Scientist: The target is a polymerase nucleotidyl transferase domain-containing protein from the Patescibacteria group.

Target sequence: MTSAVSDYIQQFVFNLRASRIPFSQVILFGSHAKGKTHAWSDLDLCVVSDVFGEDFQKETILLTKLLPKGDMPVDIIPYSINSFSDKYDPLAKEIRETGVLVS

Starting nanobody, numbered sequentially: EVQLVESGGGLVQAGGSLRLSCAASGRTSSIYAMGWFRQAPGKERTFVARIDWDLGRTYYADSVKGRFTISRDNAKNTVYLQMNSLKPEDTAIYYCAALVFSSTGRFPDYWGQGTQVTVSS

Folding the sequences together gives this model.
């Protein structure tokens, strides 16, 4: 993970805390976690929180508004604590197994 | 399901301009982002530009920054790629792509058929 990616993520986490949205984890996954950059996004982030799970689109938009301005395409996936633990969710499984906790 | 139809490709001389369009139909309310990839002969498909659907944030590959502009017409569910100062290395098949909210978020979920852009020297 480059210094620029790390700074970007830390600014996002700062914005998330300033917004007062409670969260338990912020996890980096996908190509940056594995060092690949040929995908649709350069950075994939997951935010785990008890307040998510009711409206995936609204929650995704809420988190996307907190992203710092930059040239790097970023995808954000909200998860509730319960849905993140779902053994039958292939994306949650991938994130748990290959992701890097960043907050 | 989302269907994507590209248009606007063609032959252009170096230094010229083209505008690509991609019309989305079907369950367009699920679209999270749209964008463009391109594939030159014998090469892997590579990222060109992306626009986030609701917030309008734009992103560009380094090779096209300052020359290409992605935009969206919400009323038409259409994205555009304005390509200026075209170079022979921009020659490729250009694919429209869409990411929907119910996906993994790692790769686009839907692709168009592609439109050829050829830039002659």
């Amino acid at each position: 993970m480059t210094s620029a990616v790390s700074d970007y993520i830390q600014q996002f986490v700062f914005n998330l805390r300033a917004s007062r949205i409670p969260f338990s984890q912020v996890i980096l996954f996908g190509s940056h976690a594995k060092g690949k950059t040929h995908a649709w996004s350069d950075l994939d982030l997951c935010v785990v929180s008890d307040v998510f799970g009711e409206d995936f689109q609204k929650e995704t938009i809420l988190l996307t508004k907190l992203l710092p301005k930059g040239d790097m395409p970023v995808d954000i996936i909200p998860y509730s604590i319960n849905s993140f633990s779902d053994k039958y969710d292939p994306l949650a499984k991938e994130i748990r197994e290959t992701g890097v906790l960043v907050s | 399901e989302v269907q994507l139809v590209e248009s606007g490709g063609g032959l252009v001389q170096a230094g010229g301009s083209l505008r690509l369009s991609c019309a989305a139909s079907g369950r367009t309310s699920s679209i999270y982002a749209m964008g463009w990839f391109r594939q030159a002969p014998g090469k892997e498909r590579t990222f060109v530009a992306r626009i986030d659907w609701d917030l309008g944030r734009t992103y560009y590959a380094d090779s096209v920054k300052g020359r290409f502009t992605i935009s969206r017409d919400n009323a038409k569910n259409t994205v555009y790629l304005q390509m200026n100062s075209l170079k022979p290395e921009d020659t490729a098949i250009y694919y429209c792509a869409a990411l929907v909210f119910s996906s993994t978020g790692r790769f686009p979920d839907y692709w168009g058929q592609g439109t050829q852009v050829t830039v002659s020297s």

Colleague: All structures and binding outcomes here are computer predictions, not measurements.

Scientist: Do A97->F, R106->Y and F107->V, together in the binder's CDR3, strengthen its hold on the target?

Colleague: No, predicted binding gets weaker. Neither design docks reliably, so contacts can't explain why.

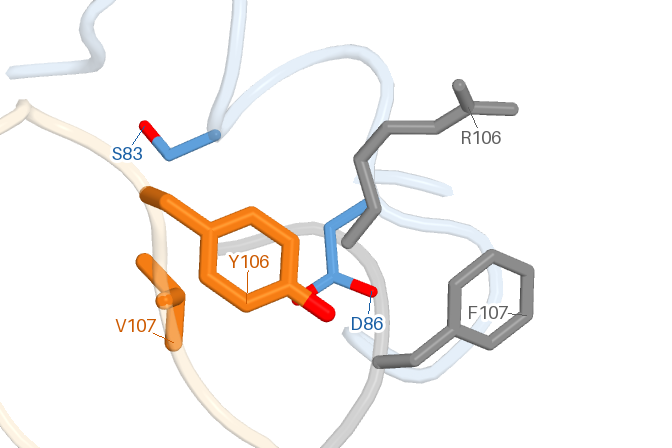
R106->Y and F107->V near target S83 and D86, with old side chains gray, new ones orange and target residues blue. Only one of the repeated predictions is pictured each time, with dashes for its possible hydrogen bonds; a bond that most other predictions lack is treated as absent in the text.

Scientist: R50->Y, in CDR2, would impair recognition. True?

Colleague: True, as modelled. An aromatic ring replaces a positive charge, but the binder's placement remains uncertain.

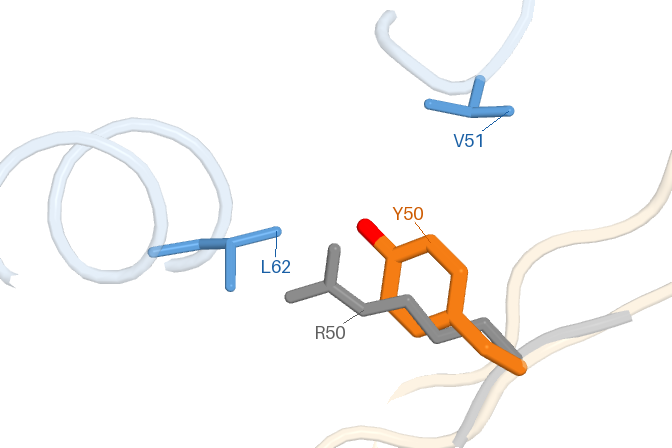
R50->Y with target V51 and L62.

Scientist: Is the effect of L55->R, in CDR2, positive, negative or null?

Colleague: Negative for predicted affinity. Adding this charge yields no dependable pose to interpret.

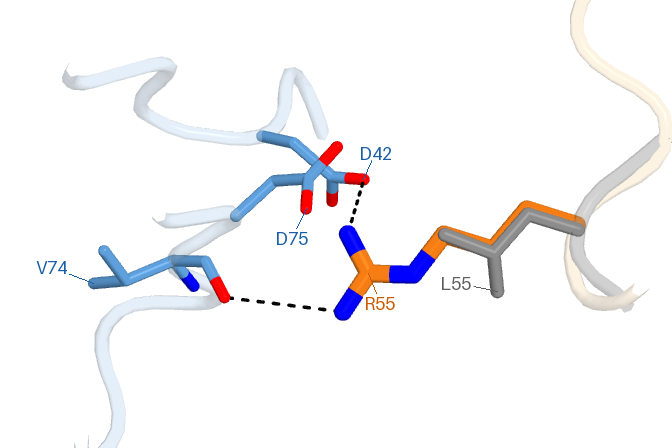
L55->R with target D42, V74 and D75.

Scientist: Should R50->S be avoided?

Colleague: Yes, computed binding drops. With the small serine, the binding mode is still unresolved.

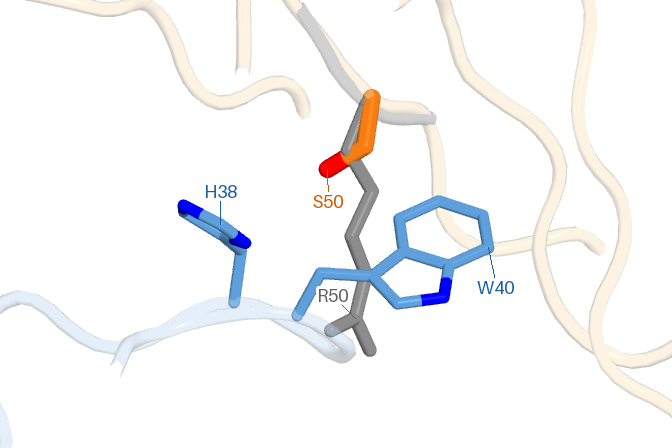
R50->S with target H38 and W40.

Scientist: Would S102->H, in CDR3, bind better or worse?

Colleague: Neither, it's predicted to be about the same. The histidine only grazes target F56. The starting design remains our template.

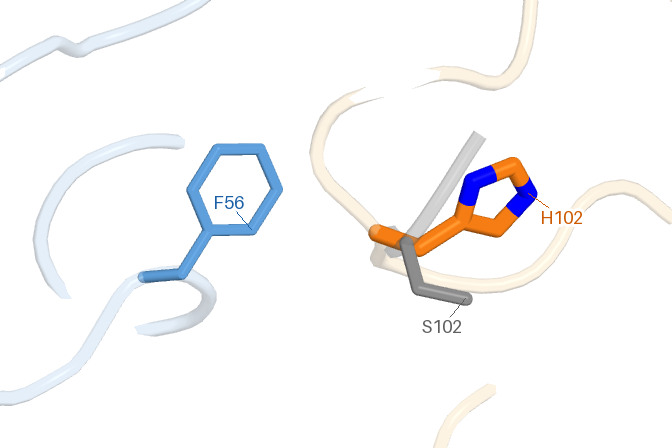
S102->H with target F56.

Scientist: Does R106->P strengthen binding?

Colleague: Yes, predicted binding is far stronger, and this becomes the template. The binder now takes a defined position, with P106 against target L91. Proline may suit that hydrophobic neighbor better than arginine, or help shape CDR3.

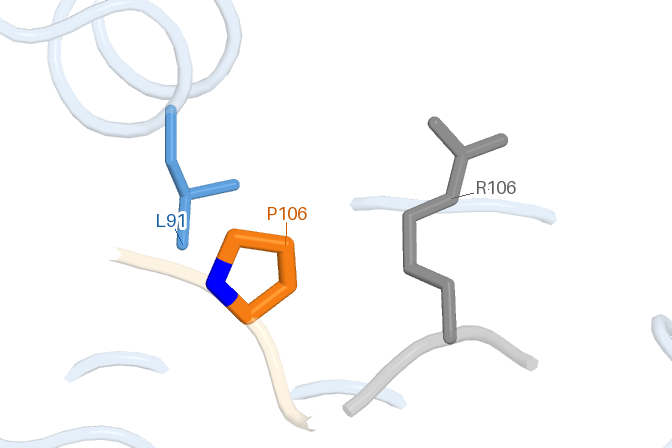
R106->P with target L91.

Scientist: L99->K, in CDR3, would impair recognition. True?

Colleague: True, and severely, in the prediction. Like leucine, the lysine rests on target W40, but it forms no salt bridge, which may make its charge costly. Despite gains at target W40 and T37, binder P106 loses target L91, and binder F107 loses target F56 and T60.

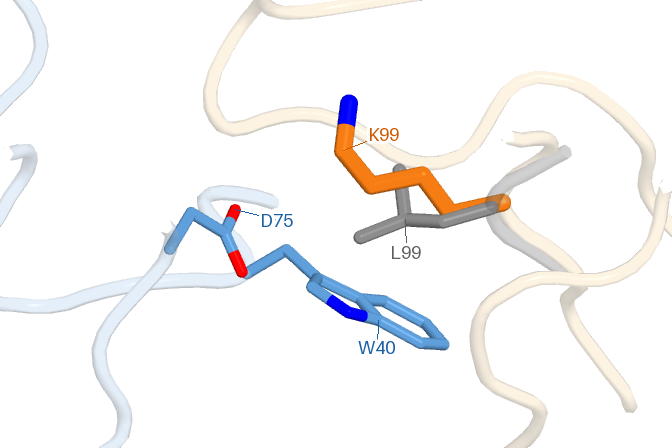
L99->K with target W40 and D75.

Scientist: What is the effect of combining L99->K, G105->P and P106->G?

Colleague: Negative for modelled affinity. Binder P105 reaches target F29, I77 and L91, while the G106 backbone hydrogen-bonds to target W40 and D75. Yet K99 still lacks a salt bridge, and binder F107 trades target F56 and T60 for H38. The loop may be seated less favorably.

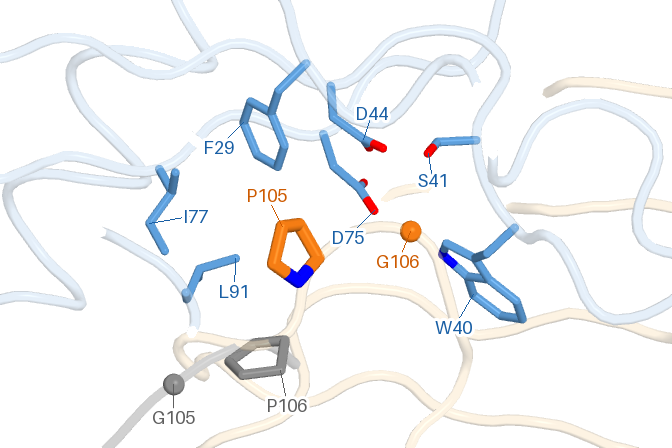
P106->G and G105->P with target F29, W40, D75, I77 and L91.

Scientist: Should R50->E be avoided?

Colleague: Yes, predicted binding drops sharply, and the pose becomes unreliable. In the template, R50 lies against target W40 and P73, hydrogen-bonds to the W40 backbone and forms a salt bridge with target D75. Glutamate would probably repel that aspartate.

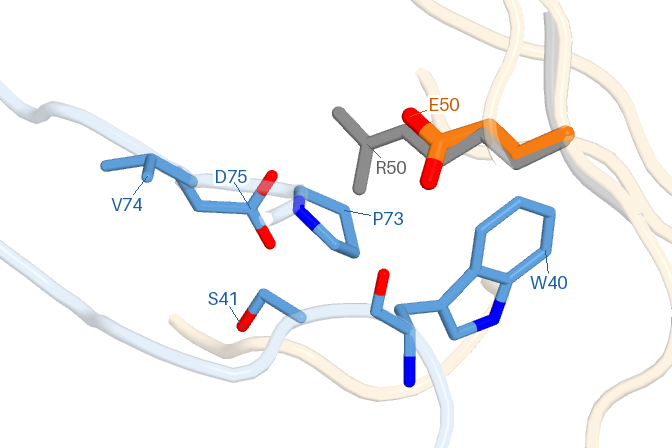
R50->E with target W40, P73 and D75.

Scientist: Would R50->K with Y59->V and P106->L bind better or worse?

Colleague: Much worse, by prediction. Lysine keeps the bridge to target D75 but loses the W40 backbone bond and the P73 contact. In CDR2, V59 retains tyrosine's contacts with target D71, M72 and P73, while L106 keeps target L91 and adds K34. The lost backbone bond may matter, but no mutation can be singled out.

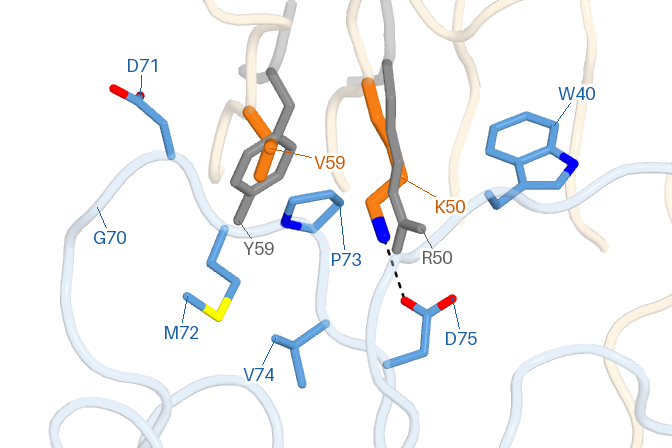
R50->K and Y59->V with target W40, D71, M72, P73 and D75.

Scientist: Do L99->K, P106->G and P108->S together strengthen the hold?

Colleague: Yes, expected binding improves, making this the template. K99 now pairs with target D75 while staying against W40. G106 gives up target L91 and just brushes F56, and S108 makes no lasting contact. Binder Y32 gains a hydrogen bond to target T64, and binder D54 a salt bridge to target K65. Removing the prolines may let the lysine reach its partner, though the credit belongs to the combination.

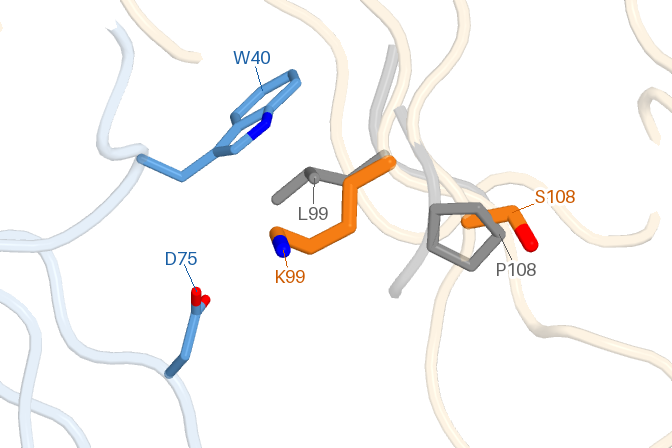
L99->K and P108->S with target W40 and D75.

Scientist: L55->V would impair recognition. True?

Colleague: Not true; predicted recognition stays steady, and the template is unchanged. The shorter side chain touches target T64 instead of K65. Binder D54 loses its salt bridge, which suggests that pairing is dispensable.

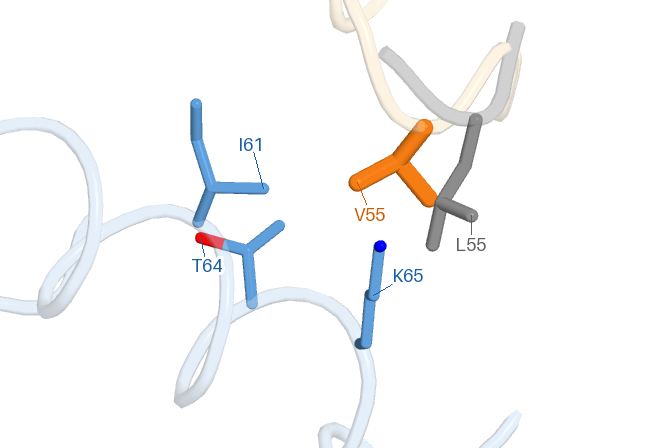
L55->V with target I61, T64 and K65.

Scientist: What is the effect of S29->P and Y32->W, in CDR1, with D54->F in CDR2?

Colleague: Strongly negative for computed affinity. P29 loses serine's backbone hydrogen bond to target Q57. W32 leaves target T64 and spreads across F56, T60 and the strand from D75 to I77, while F54 swaps the salt bridge for target Q57, T60 and I61. The binder shifts, and its F101 loses Q57 and T60. The bulky rings may displace existing contacts.

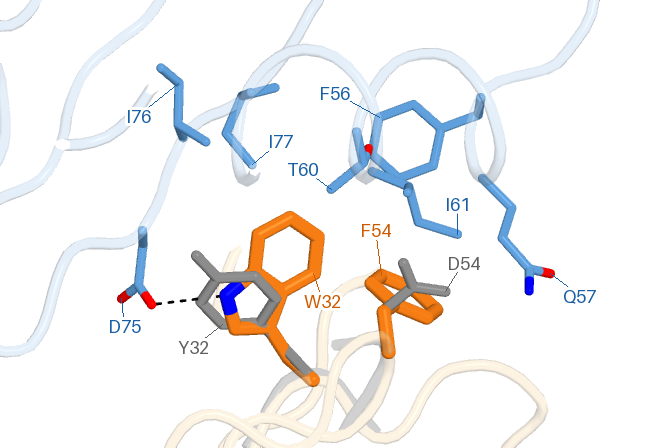
Y32->W and D54->F with target F56, Q57, T60, I61, D75 and I77.

Scientist: Should R50->Y be avoided on this template?

Colleague: Yes, modelled binding falls steeply. Tyrosine lies against target W40 and P73 but supplies neither the D75 salt bridge nor the W40 backbone bond. Surface contact alone seems insufficient here.

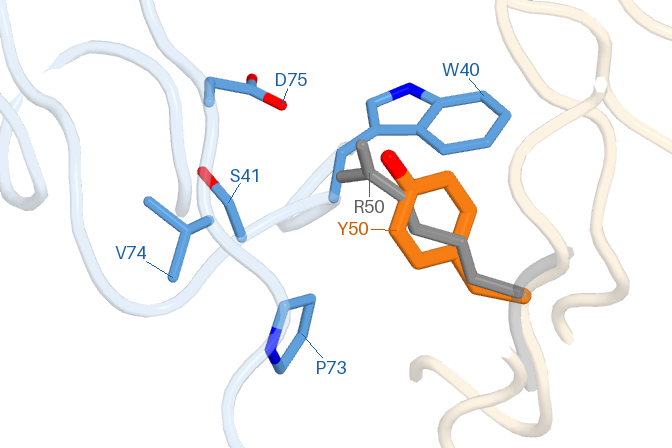
R50->Y with target W40, P73 and D75.

Scientist: Would R50->N bind better or worse?

Colleague: Far worse, as predicted by the model. Asparagine touches target W40 but loses the same polar links, and binder D54 loses its bridge too. This position appears to need arginine's reach and charge.

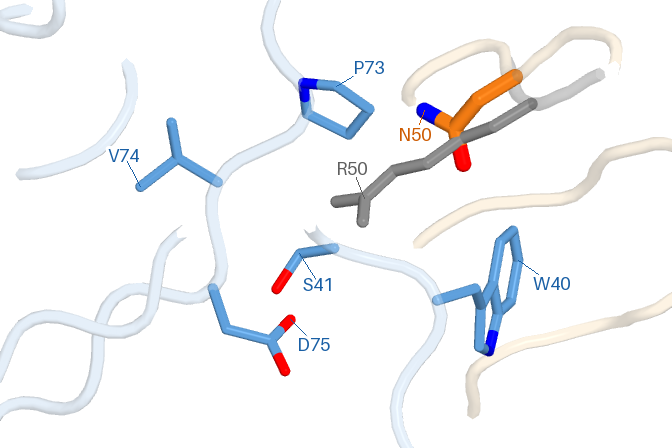
R50->N with target W40 and D75.

Scientist: Do D54->Q and R57->W, in CDR2, with F101->S in CDR3, strengthen binding?

Colleague: No, predicted binding stays roughly level, so they aren't kept. Q54 trades the salt bridge for contact with target I61. W57 loses arginine's hydrogen bond to the target L67 backbone but covers L67, P68 and K69. S101 keeps target F56 and Q57 while losing T60 and I61. Gains and losses may cancel.

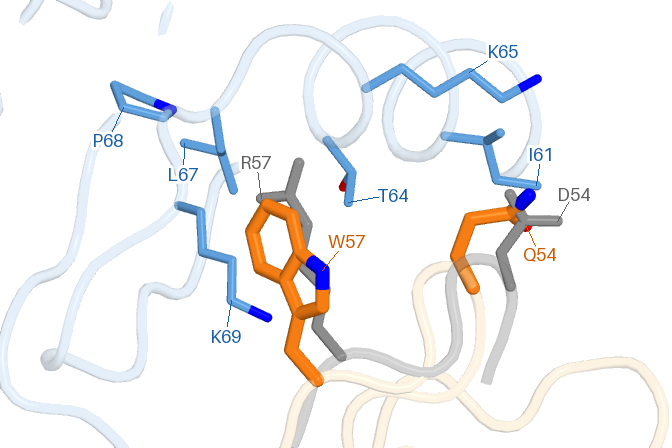
R57->W and D54->Q with target I61, K65, L67, P68 and K69.

Scientist: Y32->N would impair recognition. True?

Colleague: Not true; computed recognition holds steady, and the template stays. Asparagine gives up tyrosine's contacts with target T60 and T64, including the hydrogen bond, so these seem to contribute little.

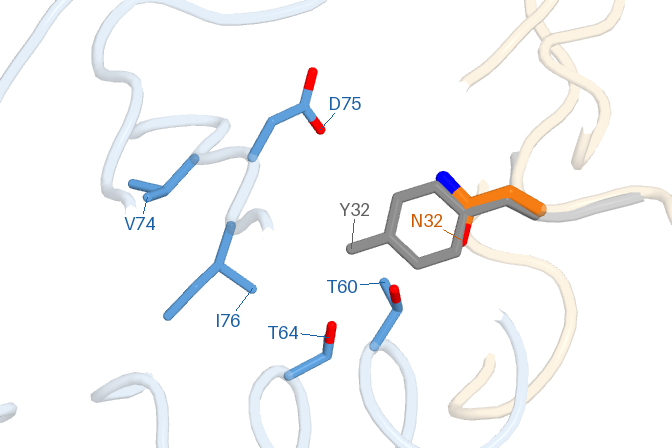
Y32->N with target T60 and T64.

Scientist: Is the effect of G105->P alone positive, negative or null?

Colleague: Positive for predicted affinity, and it is kept. Glycine only skimmed target F56, whereas proline nestles against both F56 and Y79. Its ring probably suits those aromatics and may steady the loop, outweighing the loss of binder Y32's link to target T64 and F101's to target I61. This mutation also appeared in a weaker variant that retained P108, so the surrounding loop seems to matter.

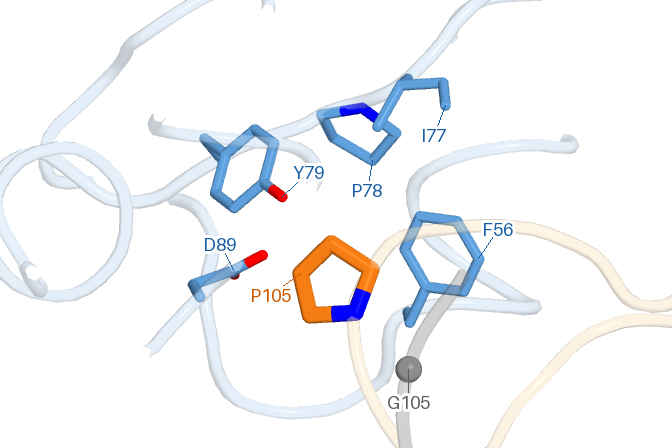
G105->P with target F56 and Y79.

Scientist: Which design is best overall?

Colleague: That last variant, which is predicted to bind far better than the start and has a confidently modelled interface. It carries L99->K, G105->P, R106->G and P108->S, all in CDR3.

Final sequence: EVQLVESGGGLVQAGGSLRLSCAASGRTSSIYAMGWFRQAPGKERTFVARIDWDLGRTYYADSVKGRFTISRDNAKNTVYLQMNSLKPEDTAIYYCAAKVFSSTPGFSDYWGQGTQVTVSS

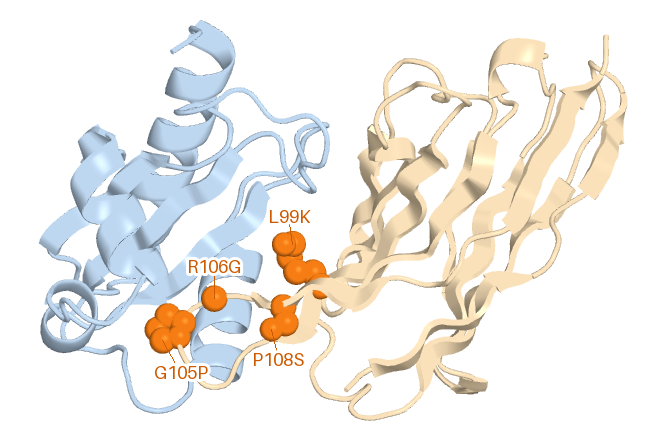
The final complex, target pale blue and binder pale orange, with side chains that differ from the start as orange spheres.

Scientist: What does this target want from a binder?

Colleague: The predictions favor long, positive side chains at target W40 and D75. The clearest preference is arginine at binder position 50, which bonds to both. Lysine at 99 joins it when the loop permits a salt bridge, here with G106 and S108. Binder A33, F37, A97 and D109 also surround W40, though their contributions aren't isolated.

The target patch of F56, I77 and Y79 appears to favor nonpolar rings, supplied by binder P105 and F107, with F101 alongside. Binder Y59 covers target D71 to P73. Positions 32 and 55 tolerate smaller side chains, and 54 need not keep its salt bridge.

The predictions argue against replacing R50, especially with an acidic or neutral residue, against leaving K99 without a charge partner, and against combining proline at 29 with bulkier rings at 32 and 54.